The target is a SpoIIAA-like protein from Hymenobacteraceae: MSGQLLYSEWVRKPARAEYREAATIVAELLRGKDIAFWIQDTGKLGRVSEEELEFVIAELLPVAAASSLTRLARISTDETNMEKFRRLAGEAKAELNDSIQVRQFRTYREAVEWIEQRL

The starting binder is a nanobody, numbered sequentially along its chain: QVQLVESGGGLVQAGGSLRLSCAASESTSDIKGMGWFRQAPGPEREFVATIINKVTIKYYRNSVKGRFTISRDNAKNTVYLQMNNMKPEDTAVYYCAAALAISIYYEEPADYWGQGTQVTVSS

In silico complex, binder last:
Amino acid sequence: MSGQLLYSEWVRKPARAEYREAATIVAELLRGKDIAFWIQDTGKLGRVSEEELEFVIAELLPVAAASSLTRLARISTDETNMEKFRRLAGEAKAELNDSIQVRQFRTYREAVEWIEQRL
Amino acid sequence: QVQLVESGGGLVQAGGSLRLSCAASESTSDIKGMGWFRQAPGPEREFVATIINKVTIKYYRNSVKGRFTISRDNAKNTVYLQMNNMKPEDTAVYYCAAALAISIYYEEPADYWGQGTQVTVSS
Repeated sequence: MSGQLLYSEWVRKPARAEYREAATIVAELLRGKDIAFWIQDTGKLGRVSEEELEFVIAELLPVAAASSLTRLARISTDETNMEKFRRLAGEAKAELNDSIQVRQFRTYREAVEWIEQRL
Repeated sequence: QVQLVESGGGLVQAGGSLRLSCAASESTSDIKGMGWFRQAPGPEREFVATIINKVTIKYYRNSVKGRFTISRDNAKNTVYLQMNNMKPEDTAVYYCAAALAISIYYEEPADYWGQGTQVTVSS
């Protein structure tokens, strides 16, 4: 299994500007590194508006589709955020026709088990 | 010009813990990330962990995820590596590194390097 694993987590709820800046930083990482897998821990992200989530998905997904990324595991315990993400990411992925597998999980253990599966 | 000073290395038994510290002499607005690399006997350094800028995003080599935690104290311009459940294969010289761009986690071209601190895990 080639490529590296990006694990990202919020250690506190970010301000709006911090949330957007993180998207820019991850985009730079995806462009510049051989990252095949991403585990995104959103447990401390808090409630994010649809507008902000839409902005971040629009900034990141095209970059990810052009990168080495093959799997994104998003860890969330907020049902409302999970529904928003599923809908908005699904819409963006349909427009890009990319092959990135995106799944959501409630725990780190579940996410890692999926990421480590062979194909 | 930034100087990086590591501390906290030493000898630990397998299963034990150590915490490394890396103090930057001054913070500049140009530093995008700080992180840790390690070098066992042999020519190549390997990436361990990085923490990026003012946002609280952490990035780890897969073999240390769940055992190592990187953190930052912005008031002290200091980055820490908490190493738990250590294994003999973690034995290496650990280097702190800082980068002006988000390229820090592949050796060369981190822009600044510390002198290194020896970590030895006995079995």

Every structure and binding outcome described here is a computational prediction, not a measurement.

## Round 1

Q: The starting binder has no reliable pose, so its contacts are unknown. What happens to affinity when it receives Val55 to Lys in CDR2 and Tyr106 to Glu in CDR3?

A: Predicted affinity falls, and the start remains the baseline. Both mutations add charge, but the pose is still too uncertain to explain the loss.

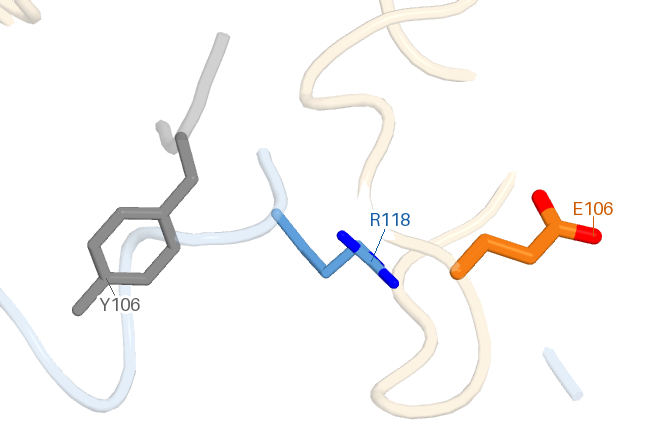
Tyr106 to Glu near target Arg118, with the old binder overlaid on the new pose, the old side chain gray, the new one orange and the target blue. Throughout, dashed lines are the polar contacts of just the one model drawn; the text goes by what most predictions agree on, which may be fewer bonds.

## Round 2

Q: Does a binder with Ile52 to Val and Thr56 to Tyr, two CDR2 positions with no established partners, retain less affinity than the baseline?

A: Yes, it is predicted to retain less. One side chain shrinks and the other grows, and no dependable pose shows which matters.

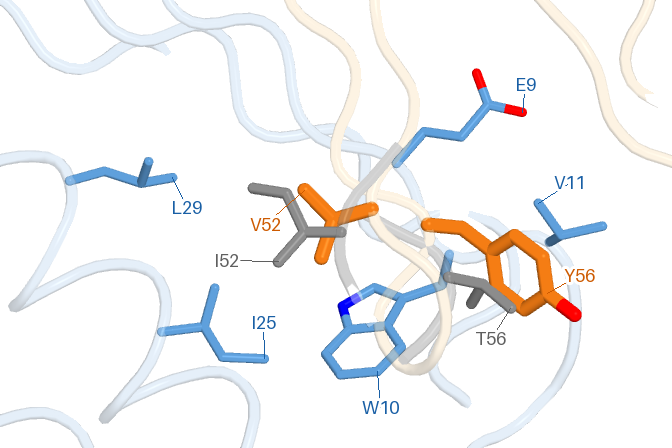
Thr56 to Tyr and Ile52 to Val, with target Trp10, Val11 and Ile25.

## Round 3

Q: Do Tyr59 to Glu in CDR2 and Tyr106 to Arg, replacing binder rings whose contacts are unknown, compromise recognition of the target?

A: Yes, predicted recognition is compromised. Trading aromatic rings for charges may remove useful packing surface, though no trustworthy pose confirms this.

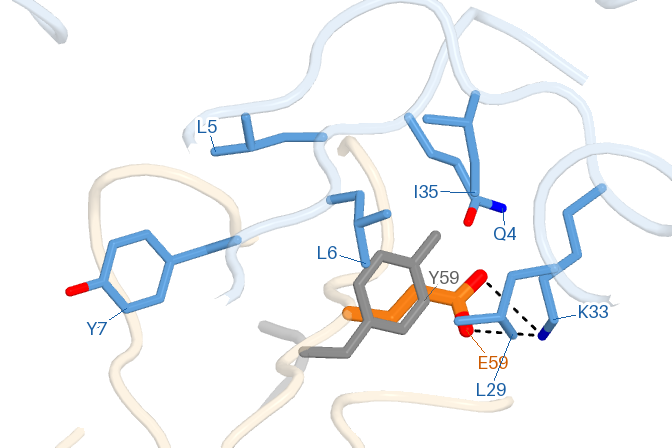
Tyr59 to Glu, with target Leu6, Leu29 and Lys33.

## Round 4

Q: What happens to affinity when the same two binder positions instead take Tyr59 to Arg and Tyr106 to Ile?

A: Predicted affinity holds roughly steady, and the baseline stays. The binder's placement remains unresolved, so this says little about either position.

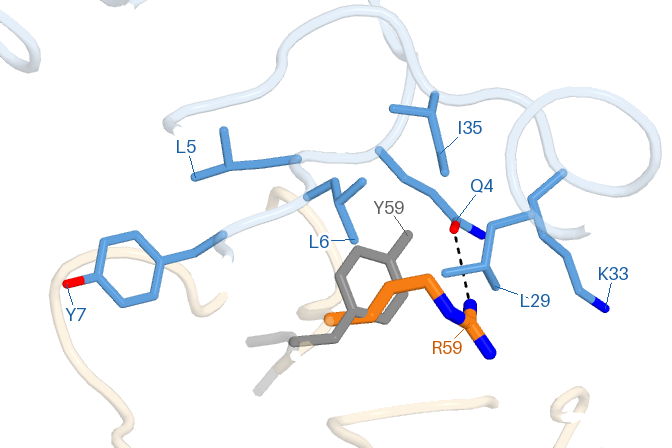
Tyr59 to Arg, with target Leu6, Leu29 and Ile35.

## Round 5

Q: Does a binder with Tyr105 to Phe and Tyr106 to Trp, CDR3 neighbours with no assigned contacts, retain less affinity than the baseline?

A: No, it is expected to retain about the same. Both positions stay aromatic, no clear pose emerges, and neither mutation is kept.

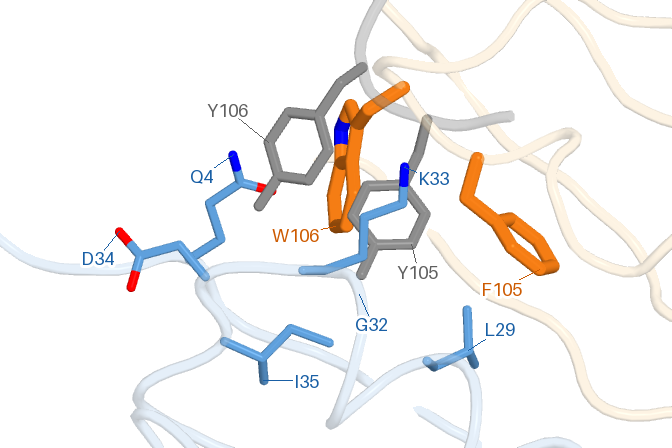
Tyr105 to Phe and Tyr106 to Trp, with target Leu29, Gly32 and Lys33.

## Round 6

Q: Do Asn53 to Gln and Lys58 to Asn in CDR2, together with Tyr106 to Ser, compromise recognition? None of these binder residues has a known partner.

A: No, predicted recognition is essentially unaffected. Contacts still cannot be assigned, and the starting binder remains the baseline.

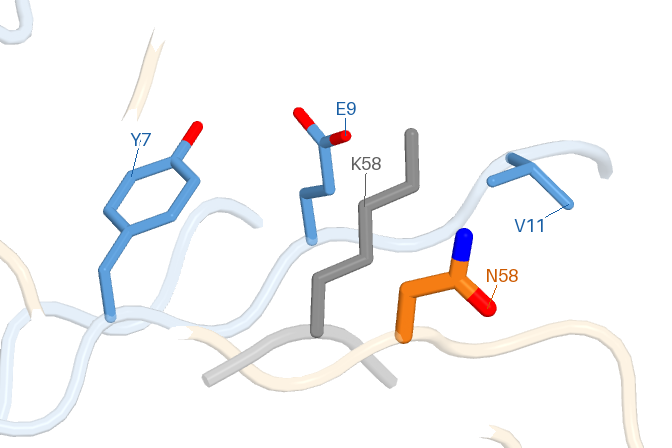
Lys58 to Asn, with target Tyr7, Glu9 and Val11.

## Round 7

Q: What happens to affinity when the binder receives Thr56 to Pro and Ile57 to Met in CDR2, plus Tyr105 to Phe, again at positions with unknown contacts?

A: Predicted affinity rises sharply, and all three mutations enter the baseline. A defined pose now appears. Binder Pro56 nestles against target Trp10, Arg12, Pro14 and Glu18, and forms a backbone hydrogen bond with target Val11. Binder Met57 lies against target Ser8 and Trp10, while binder Phe105 meets Leu29 on a target helix.

Proline may stiffen CDR2 in a shape that fits beside the target strand, with flexible methionine and nonpolar phenylalanine adding packing. The mutations arrive together, so none earns the credit alone.

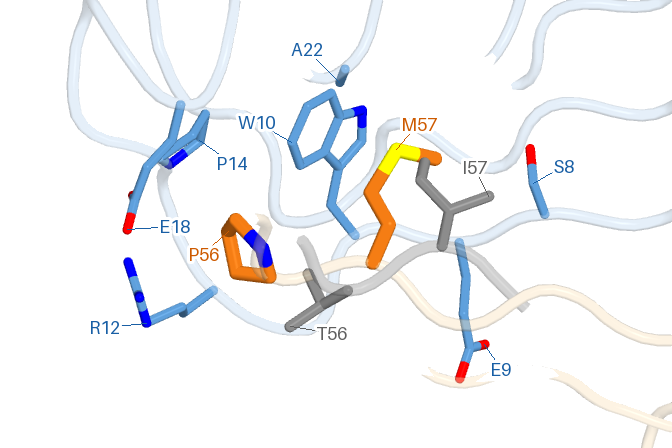
Thr56 to Pro and Ile57 to Met, with target Ser8, Trp10, Arg12, Pro14 and Glu18.

## Round 8

Q: Binder Lys58 shares a backbone hydrogen bond with target Glu9 and rests against target Val11. Does the Lys58 to Arg variant retain less affinity than the baseline?

A: No, it is predicted to hold more, and Arg58 is carried forward. Arginine keeps both contacts. Elsewhere, binder Tyr60 gains contact with target Glu9, while binder Tyr106 loses its contact with target Gly32 and its hydrogen bond to the backbone of target Leu29. Arginine's broad charged tip may suit the nearby glutamate, but no salt bridge appears, so the contacts leave the gain largely unexplained.

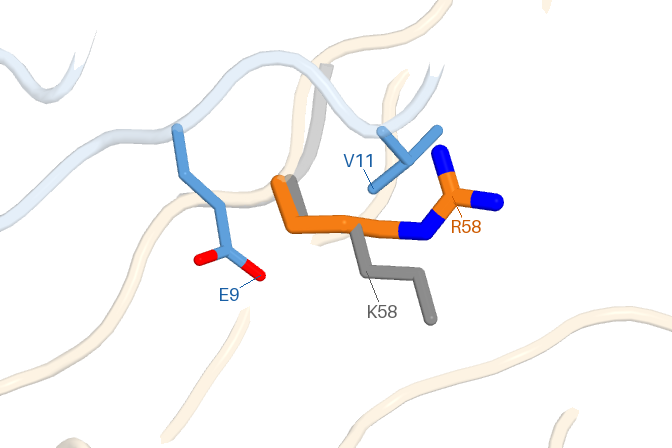
Lys58 to Arg, with target Glu9 and Val11.

## Round 9

Q: Binder Arg58 contacts target Glu9 and Val11. In CDR3, Ser103 grazes target Glu28, and Tyr106 lies against target Met1, Leu6, Lys33 and Ile35. Do Arg58 to Thr, Ser103 to Leu and Tyr106 to Trp compromise recognition?

A: Yes, predicted recognition is severely compromised, and the baseline stays. Binder Thr58 keeps arginine's contacts, but Leu103 finds no lasting partner and Trp106 only brushes target Gln4 and Lys33. Binder Tyr60 also loses target Glu9. The larger ring may fit poorly where tyrosine sits, although the other two mutations could contribute.

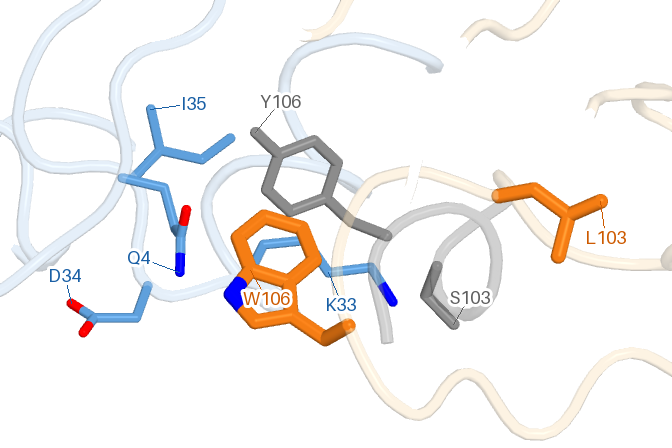
Tyr106 to Trp and Ser103 to Leu, with target Gln4, Lys33 and Ile35 and the old binder overlaid on the new pose.

## Round 10

Q: Binder Pro56 touches target Trp10, Arg12, Pro14 and Glu18 and hydrogen-bonds to Val11, while binder Arg58 pairs with the backbone of target Glu9. What happens to affinity with Pro56 to Tyr and Arg58 to Lys?

A: Predicted affinity falls steeply, and neither mutation is kept. Binder Tyr56 holds the backbone bond and touches target Val11 and Arg12, but loses proline's other partners. Binder Lys58 and Tyr60 both lose target Glu9. Binder Tyr106 gains target Gly32 and a hydrogen bond to the backbone of target Glu28. Since lysine supports the Glu9 backbone bond in round 7, the bulky tyrosine at 56 probably disturbs the pairing.

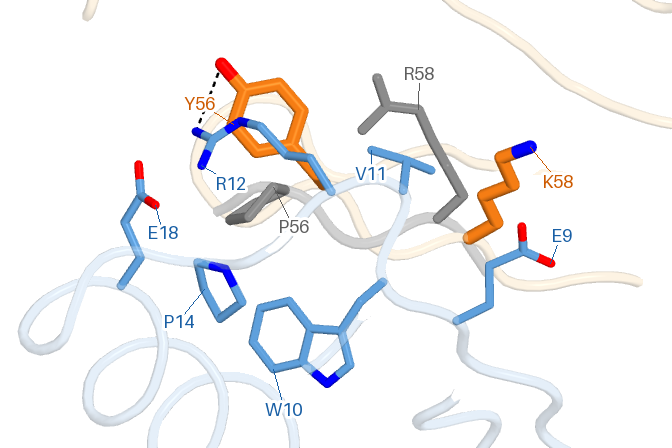
Pro56 to Tyr and Arg58 to Lys, with target Glu9, Trp10, Val11 and Arg12.

## Round 11

Q: In the binder's CDR3, Ile104 hydrogen-bonds through its backbone to target Lys33, and Glu107 skims target Gly32 and Lys33. Does a variant with Ile104 to Met and Glu107 to Tyr retain less affinity than the baseline?

A: No, computed affinity is about the same, and the baseline stays. Binder Met104 has no consistent contact, and Tyr107 only grazes target Lys33. Both positions seem peripheral to the interface.

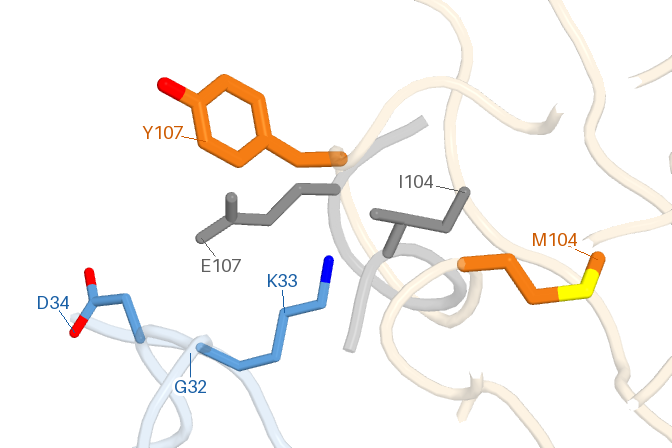
Glu107 to Tyr and Ile104 to Met, with target Gly32, Lys33 and Asp34.

## Round 12

Q: Binder Pro56 occupies the patch around target Trp10, binder Tyr59 covers target Leu6, Ser8 and Leu29, and binder Glu107 lightly meets target Gly32 and Lys33. Do Pro56 to Leu, Tyr59 to Glu and Glu107 to Ser compromise recognition?

A: Yes, predicted recognition is badly compromised, and the variant is dropped. It has no reliable pose. Losing proline's rigidity and placing a charge beside two target leucines are both plausible causes, which this round cannot separate.

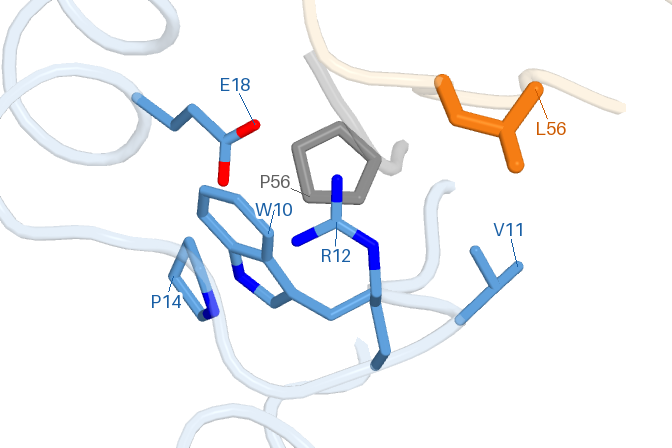
Pro56 to Leu, with the variant overlaid on the earlier pose beside target Trp10, Arg12 and Pro14.

## Round 13

Q: Binder Pro56 sits against target Trp10, Arg12, Pro14 and Glu18, whereas binder Ser103 hardly reaches target Glu28. Does a variant with Pro56 to Ile and Ser103 to Glu retain less affinity than the baseline?

A: Yes, it is predicted to retain far less, and the baseline stays. The pose again becomes uncertain, suggesting that a nonpolar side chain alone cannot replace proline. Repulsion between binder Glu103 and target Glu28 could also play a part.

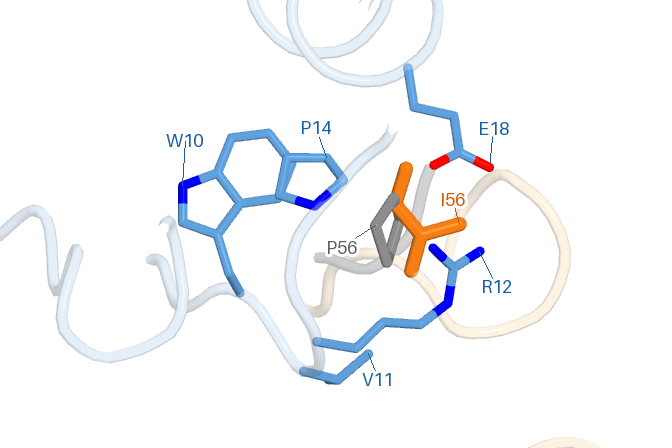
Pro56 to Ile, with target Trp10, Pro14 and Glu18.

## Round 14

Q: Binder Ile102, in CDR3, leans on Ile25 of the target helix. What happens to affinity when Ile102 to Val is introduced?

A: Modelled affinity holds about steady, and the mutation is not kept. Valine still reaches target Ile25 and also touches Glu28, so isoleucine's extra carbon appears dispensable.

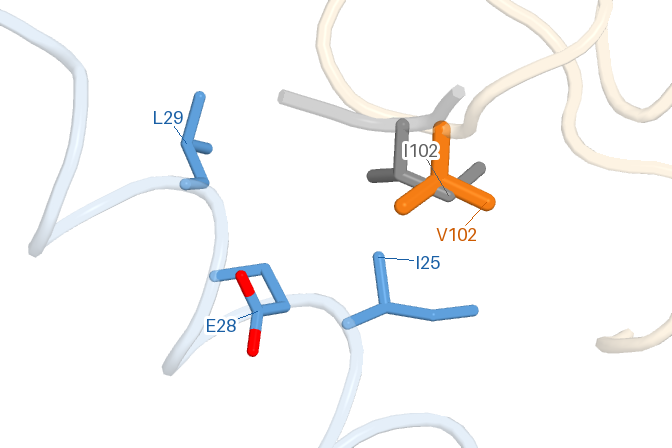
Ile102 to Val, with target Ile25, Glu28 and Leu29.

## Round 15

Q: Binder Ile52 makes only glancing contact with target Ile25, while binder Ile102 rests against it. Do Ile52 to Val and Ile102 to Ser compromise recognition?

A: No, predicted recognition improves, and both mutations are kept. Binder Val52 and Ser102 both sit against target Ile25, although binder Tyr60 loses target Glu9. Two smaller side chains may let the loops settle around the helix. Neither is tested alone, and Val52 accompanies a loss in round 2, so any benefit may depend on its neighbours.

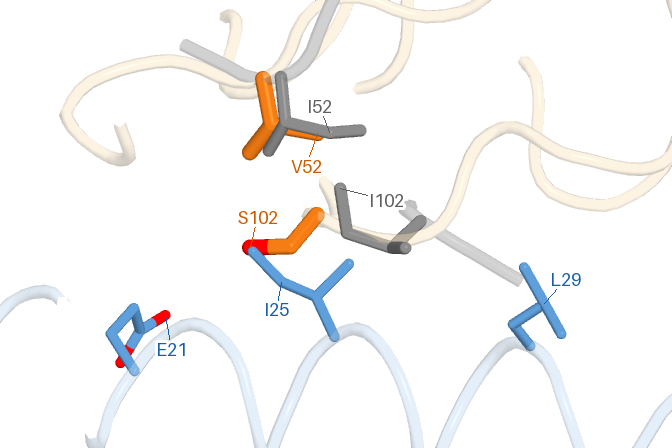
Ile102 to Ser and Ile52 to Val, with target Glu21, Ile25 and Leu29.

## What this target wants

The best design comes from round 15: QVQLVESGGGLVQAGGSLRLSCAASESTSDIKGMGWFRQAPGPEREFVATIVNKVPMRYYRNSVKGRFTISRDNAKNTVYLQMNNMKPEDTAVYYCAAALASSIFYEEPADYWGQGTQVTVSS

It carries Ile52 to Val, Thr56 to Pro, Ile57 to Met, Lys58 to Arg, Ile102 to Ser and Tyr105 to Phe. It is predicted to bind far better than the start, with a confidently modelled interface.

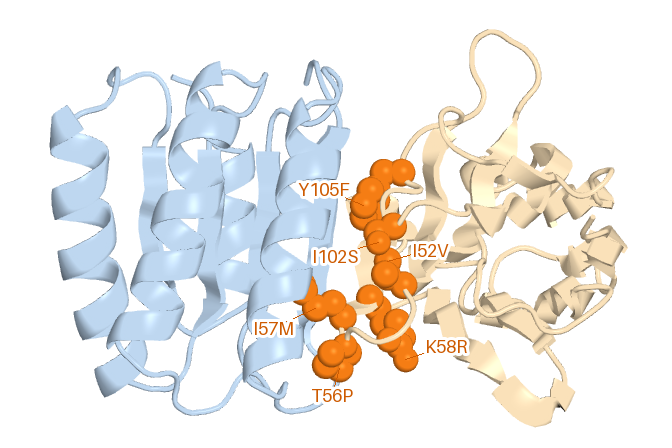
The final complex, with the target pale blue, the binder pale orange and side chains that differ from the start as orange spheres.

The predictions favor a binder that pairs its backbone along the target's N-terminal strand and adjoining loop. Binder Pro56, Arg58, Tyr60 and Asn62 hydrogen-bond to target Val11, Glu9, Tyr7 and Leu5, respectively. Along this binder stretch, the favored combination is rigid proline at 56, flexible nonpolar methionine at 57, arginine rather than lysine at 58, and aromatic tyrosine at 59. Framework Phe47 adds contact with target Leu6, and framework Asn62 and Lys65 reach target Tyr7 and Tyr108.

On the target helix, the predictions favor surrounding Ile25 with compact binder residues (Val52, Val55 and Ser102), while binder Phe105 covers target Ile25 and Leu29. Binder Tyr106 meets the target loop at Gly32 and Asp34, and binder positions 104 and 107 appear tolerant.

Above all, the predictions discourage replacing binder Pro56: tyrosine, leucine and isoleucine each accompany a large loss, though always alongside other mutations. With the same caveat, they argue against glutamate at binder position 59, leucine or glutamate at 103, and tryptophan at 106 in this pose.